# An antibody Fv against a DUF4032 domain-containing protein

The surface covered by the binder consisted of an N-terminal helix, a short loop and the helix following that loop, where leucines lay among acidic and basic side chains. It belonged to a DUF4032 domain-containing protein from an unclassified Candidatus Omnitrophota organism, and the sequence used may represent just one domain.

Target: MKDLKELLKDKKVVEEINKHLWNESQKAGYSIGLERATDEWLRLYAAEWMKYHNPEGYRKWKEKRKK

Starting Fv: VH: QVQLVQSGAEVKKPGASVKLSCKASGYTDDYQYTNWVRQAPGQGLEWIGRINSLLNDTSYAQKFQGRATLTADESTSTAYMELSSLRSEDTAVYFCARRESWDSRLALAYWGQGTLVTVSS VL: DIQMTQSPSSLSASVGDRVTITCRASQSVSDYLNWYQQKPGKAPKLLIYAASSLQSGVPSRFSGSGSGTDFTLTISSLQPEDFATYYCQQSYSGESTFGQGTKVEIK

The first helix contributed Leu4, Lys5, Leu8 and Lys9, the loop ran from Gly29 to Gly33, and the other helix contributed residues from Leu34 to Arg43. Binder residues carry H: for the heavy chain or L: for the light chain and are numbered sequentially along each, while target residues have no prefix. Every structure and change in binding described here was predicted by a model, not measured.

## Trial 1: H:R50W

H:R50W yielded a binder predicted to grip the target far less firmly than the starting Fv, which remained the working design. In CDR-H2, H:Arg50 had lain against Glu35 and formed a salt bridge with it. The variant could not be placed reliably, but a bulky, neutral indole was probably a poor substitute for a positive charge beside that carboxylate.

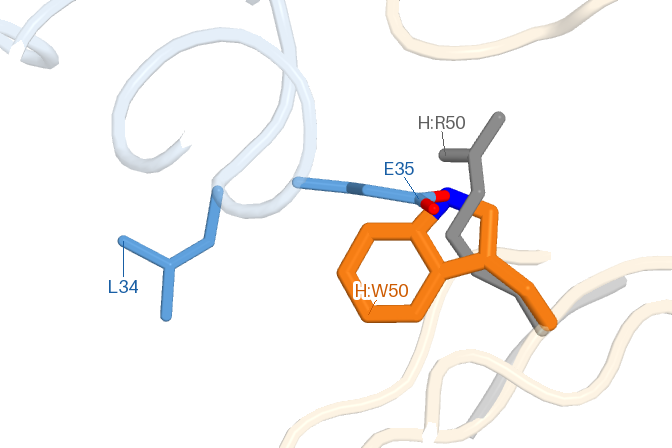
H:R50W laid onto the earlier design's pose near Leu34 and Glu35, with the old side chain gray, the new one orange and target residues blue. The close-ups each come from a single predicted structure, whose polar contacts are dashed; the discussion ignores those that don't recur across predictions.

## Trial 2: H:R99H

The binder bearing H:R99H underperformed the working design in the prediction and was set aside. H:Arg99, in CDR-H3, had also formed a salt bridge with Glu35. The variant's pose was uncertain, but histidine is shorter and mostly uncharged at neutral pH, so it probably could not maintain that pairing.

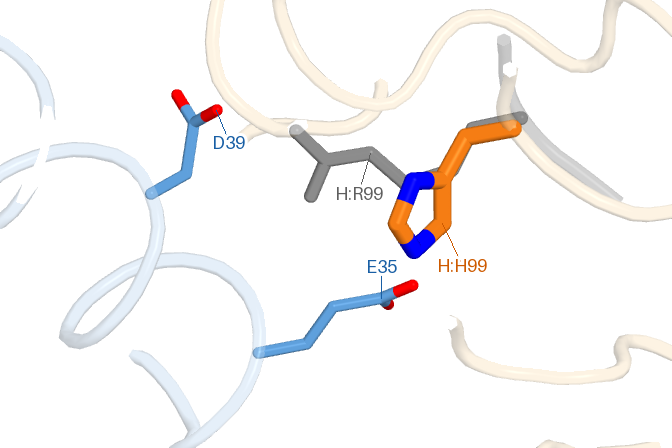
H:R99H with the target's Glu35 and Asp39.

## Trial 3: H:L106F, L:S28D and L:S93R

When H:L106F, L:S28D and L:S93R were introduced, the modelled complex was much weaker, and none was kept. H:Leu106 of CDR-H3 had nestled against Glu35, Arg36 and Asp39. L:Ser93 of CDR-L3 had rested on Tyr30, which L:Ser28 of CDR-L1 only grazed. Added bulk or charge could have disturbed either patch, but with no dependable pose and the mutations combined, the cause stayed open.

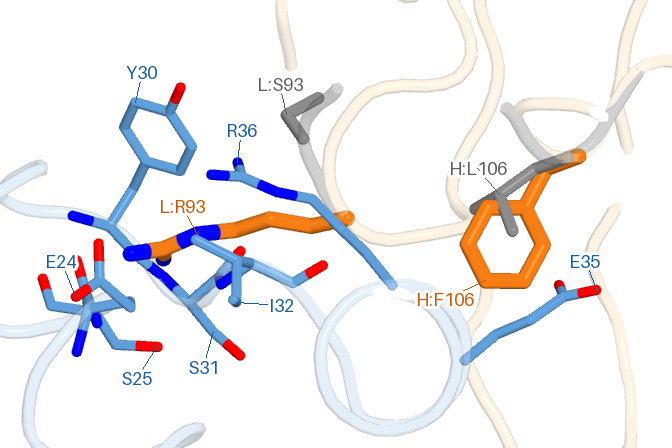
L:S93R and H:L106F laid onto the earlier design's pose, with target residues including Tyr30, Glu35 and Arg36.

## Trial 4: H:R105W

H:R105W gave a binder expected to hold the target about as firmly as the working design, and it was not adopted. H:Arg105 of CDR-H3 had leaned on Arg43, bringing like charges together. Tryptophan kept the contact without that apparent repulsion, which suggested that the charge had cost little, or that the indole brought an offsetting cost.

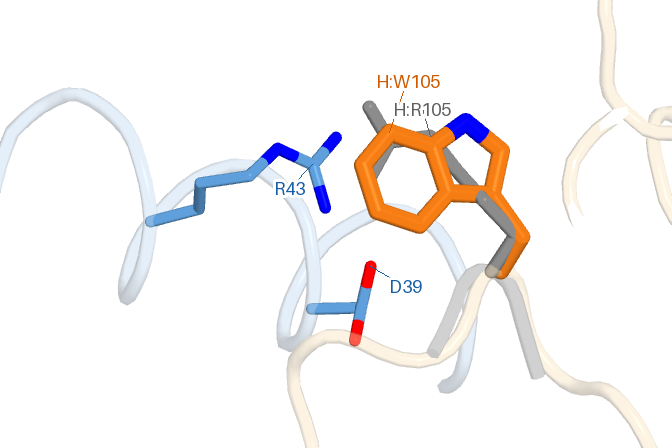
H:R105W with the target's Asp39 and Arg43.

## Trial 5: L:S93N

The binder bearing L:S93N was predicted to fall short of the working design and was dropped. L:Ser93 had sat against Tyr30, right beside L:Gly94, whose backbone hydrogen-bonded to those of Ser31 and Ile32. A larger side chain may have upset this close approach, though the variant's placement was too uncertain to show it.

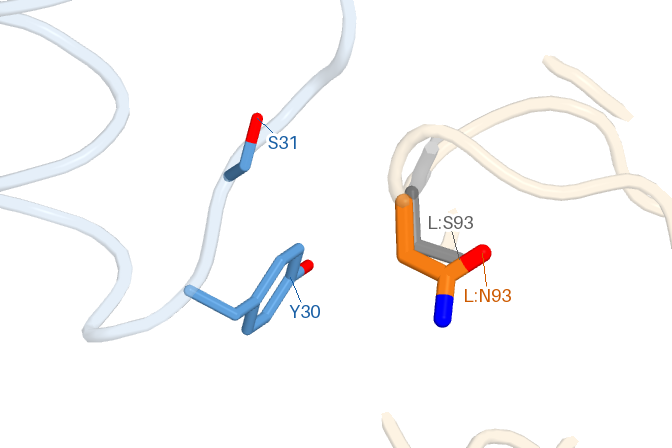
L:S93N with the target's Tyr30 and Ser31.

## Trial 6: H:N35K

With H:N35K introduced, the predicted complex was much tighter, and this variant became the working design. H:Asn35 of CDR-H1 had scarcely reached Glu35 on the target, whereas the longer, positively charged lysine formed a salt bridge with it. That pairing was the likeliest source of the gain. The surroundings also shifted: H:Tyr31 came against Thr38, while H:Trp102 left Thr38 and picked up Arg43 and Arg65.

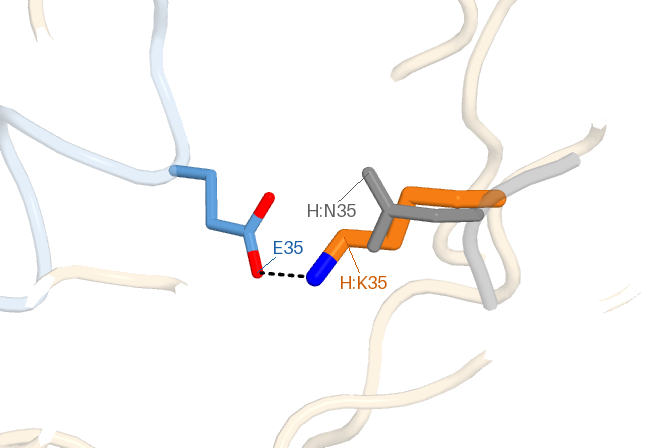
H:N35K with the target's Glu35.

## Trial 7: H:Y33F and H:K35N

H:Y33F with H:K35N yielded a binder predicted to grip far less firmly than the working design, so both were discarded. These CDR-H1 mutations removed the hydroxyl from a ring lying against Glu35 and undid the new salt bridge. No reliable pose emerged. Given trial 6, losing the lysine could have explained the drop, leaving the hydroxyl's value unknown.

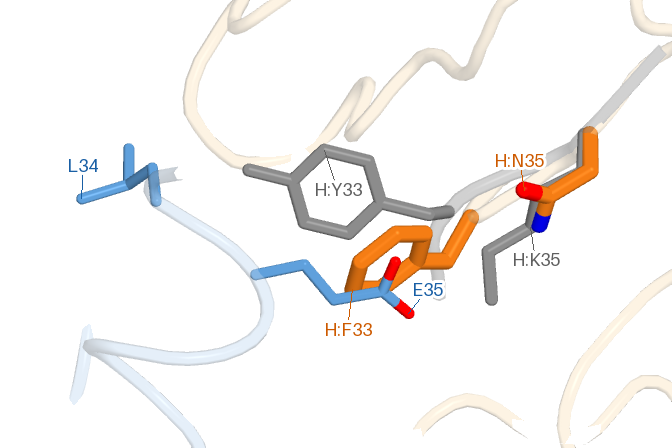
H:Y33F and H:K35N laid onto the earlier design's pose near Leu34 and Glu35.

## Trial 8: H:L55P, H:W102Y and H:A107G

The binder bearing H:L55P, H:W102Y and H:A107G fell far below the working design in the prediction and was not pursued. Proline preserved the CDR-H2 contact with Leu34, and neither residue at H:107 touched the target steadily. In CDR-H3, H:Trp102 had spanned Leu4, Asp39, Leu42, Arg43 and Arg65, but tyrosine retained only the leucines.

H:Ser104 gained contact with Asp39, while H:Leu106 lost Glu35 and Arg36, and H:Arg105 no longer brought its charge near Arg43. Proline restricts a backbone and glycine loosens it, so altered loop shapes were plausible, but no single mutation could be blamed.

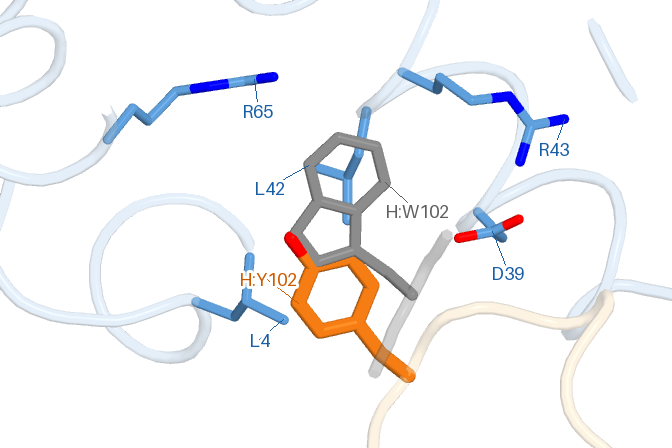
H:W102Y with the target's Leu4, Asp39, Leu42, Arg43 and Arg65.

## Trial 9: H:L55H

When H:L55H was introduced, the computed complex was weaker than that of the working design, and leucine stayed. Histidine still touched Leu34, but neighbouring H:Leu54 lost Lys5 and Lys9, and H:Trp102 lost Arg43. A polar ring may have fitted this hydrophobic spot less well and nudged CDR-H2 off the N-terminal helix.

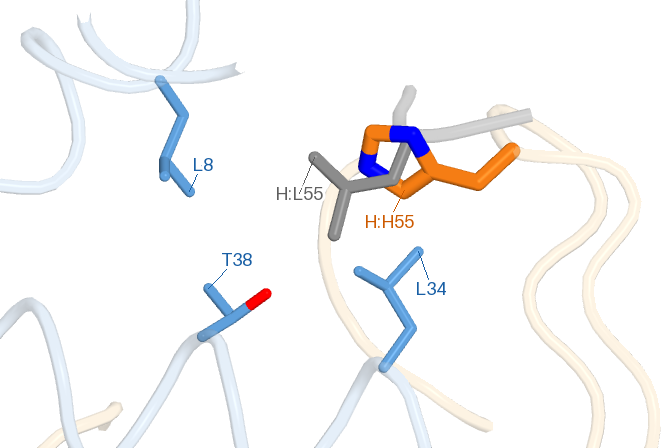
H:L55H with the target's Leu8, Leu34 and Thr38.

## Trial 10: H:R50Y

H:R50Y produced a binder expected to hold the target less firmly than the working design, so arginine was retained. Tyrosine made no lasting target contact, giving up the salt bridge to Glu35. H:Leu54 also lost Lys9, and L:Gly94 lost its backbone hydrogen bond to Ser31. As with tryptophan, an aromatic ring apparently could not replace the charge, even with H:Lys35 now present.

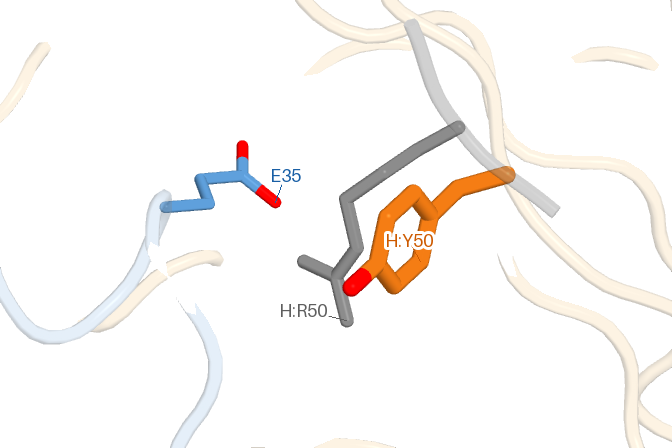
H:R50Y with the target's Glu35.

## Trial 11: H:D29G, H:K35Y and H:L106E

The binder bearing H:D29G, H:K35Y and H:L106E was predicted to do far worse than the working design and was abandoned. H:Asp29 of CDR-H1 had only brushed Lys5. The other mutations removed the lysine paired with Glu35 and put a carboxylate where leucine had touched Glu35, Arg36 and Asp39. Both seemed ill suited to this largely acidic patch, but neither was isolated, and the pose was unresolved.

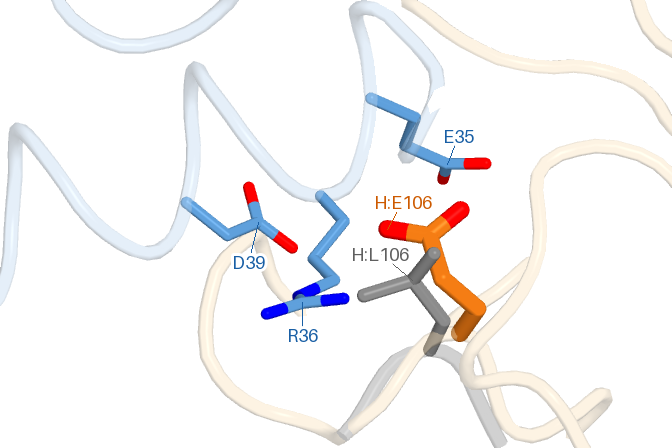
H:L106E laid onto the earlier design's pose near Glu35, Arg36 and Asp39.

## Trial 12: H:R99I

With H:R99I in place, the modelled complex was weaker, and the working design stood. By now H:Arg99 formed salt bridges with both Glu35 and Asp39, whereas isoleucine made no steady contact. H:Trp102 also lost Arg65, and the L:Gly94 bond to Ser31 disappeared. Together with the histidine result, this suggested a need for both reach and positive charge.

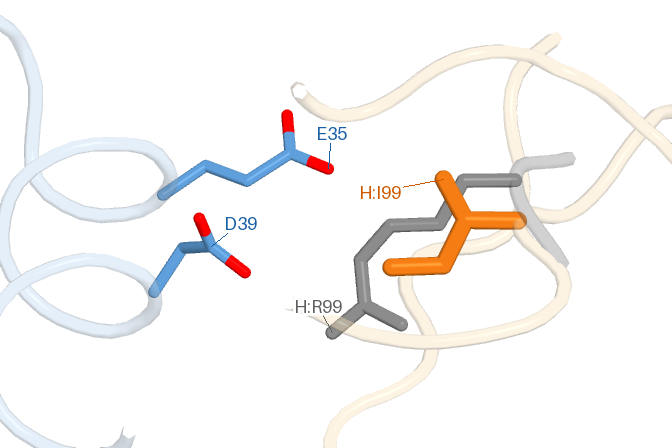
H:R99I with the target's Glu35 and Asp39.

## Trial 13: H:L55Y

H:L55Y yielded a binder predicted to grip less firmly than the working design and was not carried forward. Tyrosine maintained the contact with Leu34, but H:Leu54 again lost Lys5 and Lys9, and H:Trp102 lost Arg65. The resemblance to histidine suggested that a ring here could reach Leu34 only at its neighbour's expense.

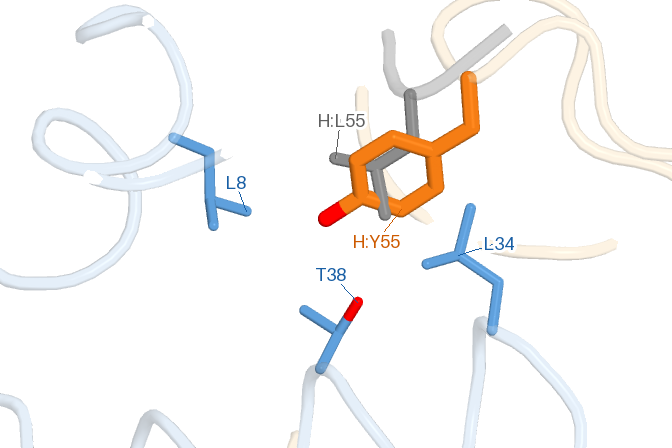
H:L55Y with the target's Leu8, Leu34 and Thr38.

## Trial 14: H:D30T, H:D57N and H:W102Y

The binder bearing H:D30T, H:D57N and H:W102Y outperformed the working design in the prediction and replaced it. H:Asp30 of CDR-H1, originally paired with Lys5, no longer had a steady partner, and threonine just grazed that lysine. H:Asn57 of CDR-H2 stayed against Leu34. H:Tyr102 kept Leu4, Asp39, Leu42 and Arg43, giving up Arg65, while H:Asp103 gained Arg43 and L:Tyr32 gained Glu40.

Shedding negative charge may have helped the approach to Glu35 and Asp39, although credit could not be divided. H:W102Y had also appeared in trial 8, so its effect depended on context or was outweighed by its companions.

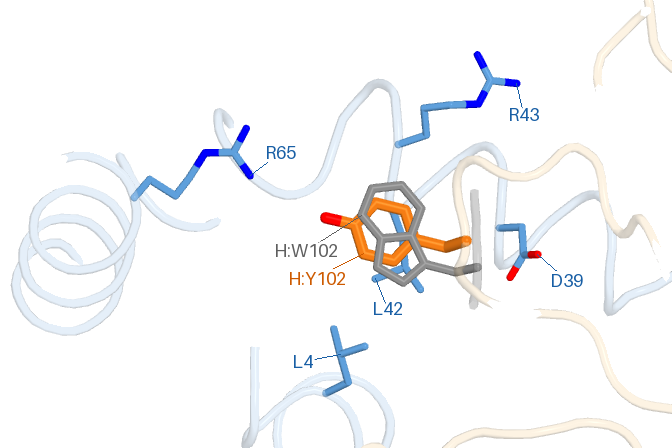
H:W102Y with the target's Leu4, Asp39, Leu42, Arg43 and Arg65.

## Trial 15: H:T58I and L:Y92G

When H:T58I and L:Y92G were introduced, the predicted complex was tighter, and both entered the working design. Neither residue at H:58, in CDR-H2, contacted the target steadily. In CDR-L3, glycine gave up the tyrosine ring's contact with Arg36 but preserved the backbone hydrogen bond to it.

L:Gln27 now lay against Tyr30, L:Ser28 made a backbone hydrogen bond to it, and H:Tyr31 reached Leu4. Meanwhile H:Leu55 lost Leu34, and H:Asp103 and H:Arg105 stopped resting on Arg43. Removing the ring may have let the light chain settle against the target loop, but H:T58I could also have contributed indirectly.

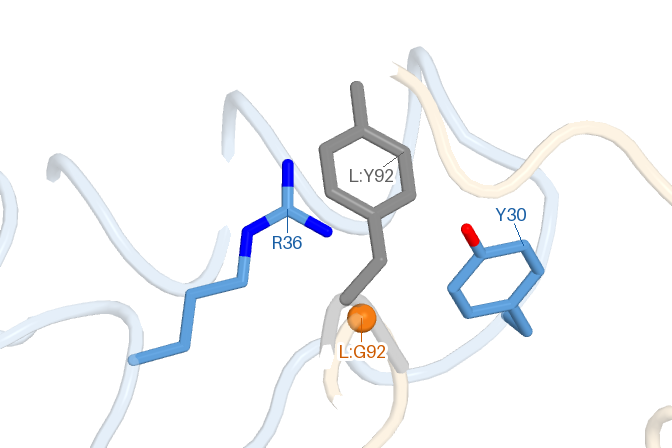
L:Y92G with the target's Tyr30 and Arg36.

## The final design

The best design came from trial 15 and carried H:D30T, H:N35K, H:D57N, H:T58I, H:W102Y and L:Y92G. It had a confidently modelled interface and was predicted to bind far better than the starting Fv.

Final Fv: VH: QVQLVQSGAEVKKPGASVKLSCKASGYTDTYQYTKWVRQAPGQGLEWIGRINSLLNNISYAQKFQGRATLTADESTSTAYMELSSLRSEDTAVYFCARRESYDSRLALAYWGQGTLVTVSS VL: DIQMTQSPSSLSASVGDRVTITCRASQSVSDYLNWYQQKPGKAPKLLIYAASSLQSGVPSRFSGSGSGTDFTLTISSLQPEDFATYYCQQSGSGESTFGQGTKVEIK

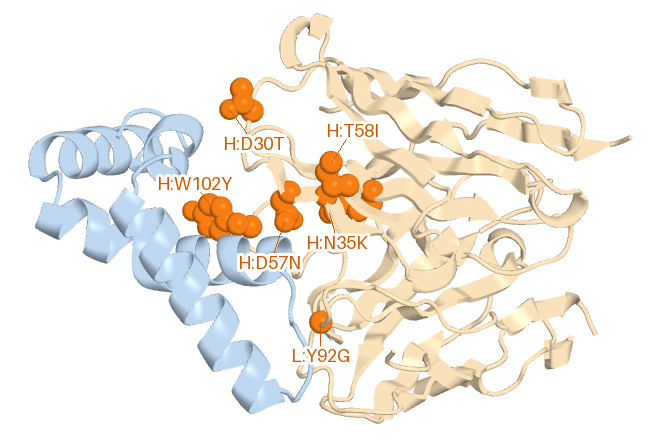
The whole final complex, with the target pale blue, the binder pale orange and side chains differing from the start as orange spheres.

## What this target wants from a binder

Above all, the predictions favored long, positively charged side chains facing the acidic residues of the helix. In the final model, H:Lys35 and H:Arg50 paired with Glu35, and H:Arg99 with Asp39. Around them, H:Tyr33 lay against Glu35, and H:Leu106 against Glu35, Arg36 and Asp39.

Aromatic rings covered the adjoining surface. H:Tyr31 touched Leu4, Leu8, Thr38 and Leu42 and hydrogen-bonded to Asp39, while H:Tyr102 lay over Asp39, Leu42 and Arg43. L:Tyr32 rested on Arg36 and hydrogen-bonded to Glu40 and Arg43. Small residues at L:92 to L:94 appeared to suit the target loop and nearby Arg36, where backbone hydrogen bonds did much of the work.

The predictions argued against neutral replacements for H:Lys35, H:Arg50 or H:Arg99, histidine or tyrosine at H:55, and a larger side chain at L:93. Phenylalanine and glutamate at H:106 were suspect, though tested only in combination, and removing the like charge at H:105 offered no clear predicted benefit.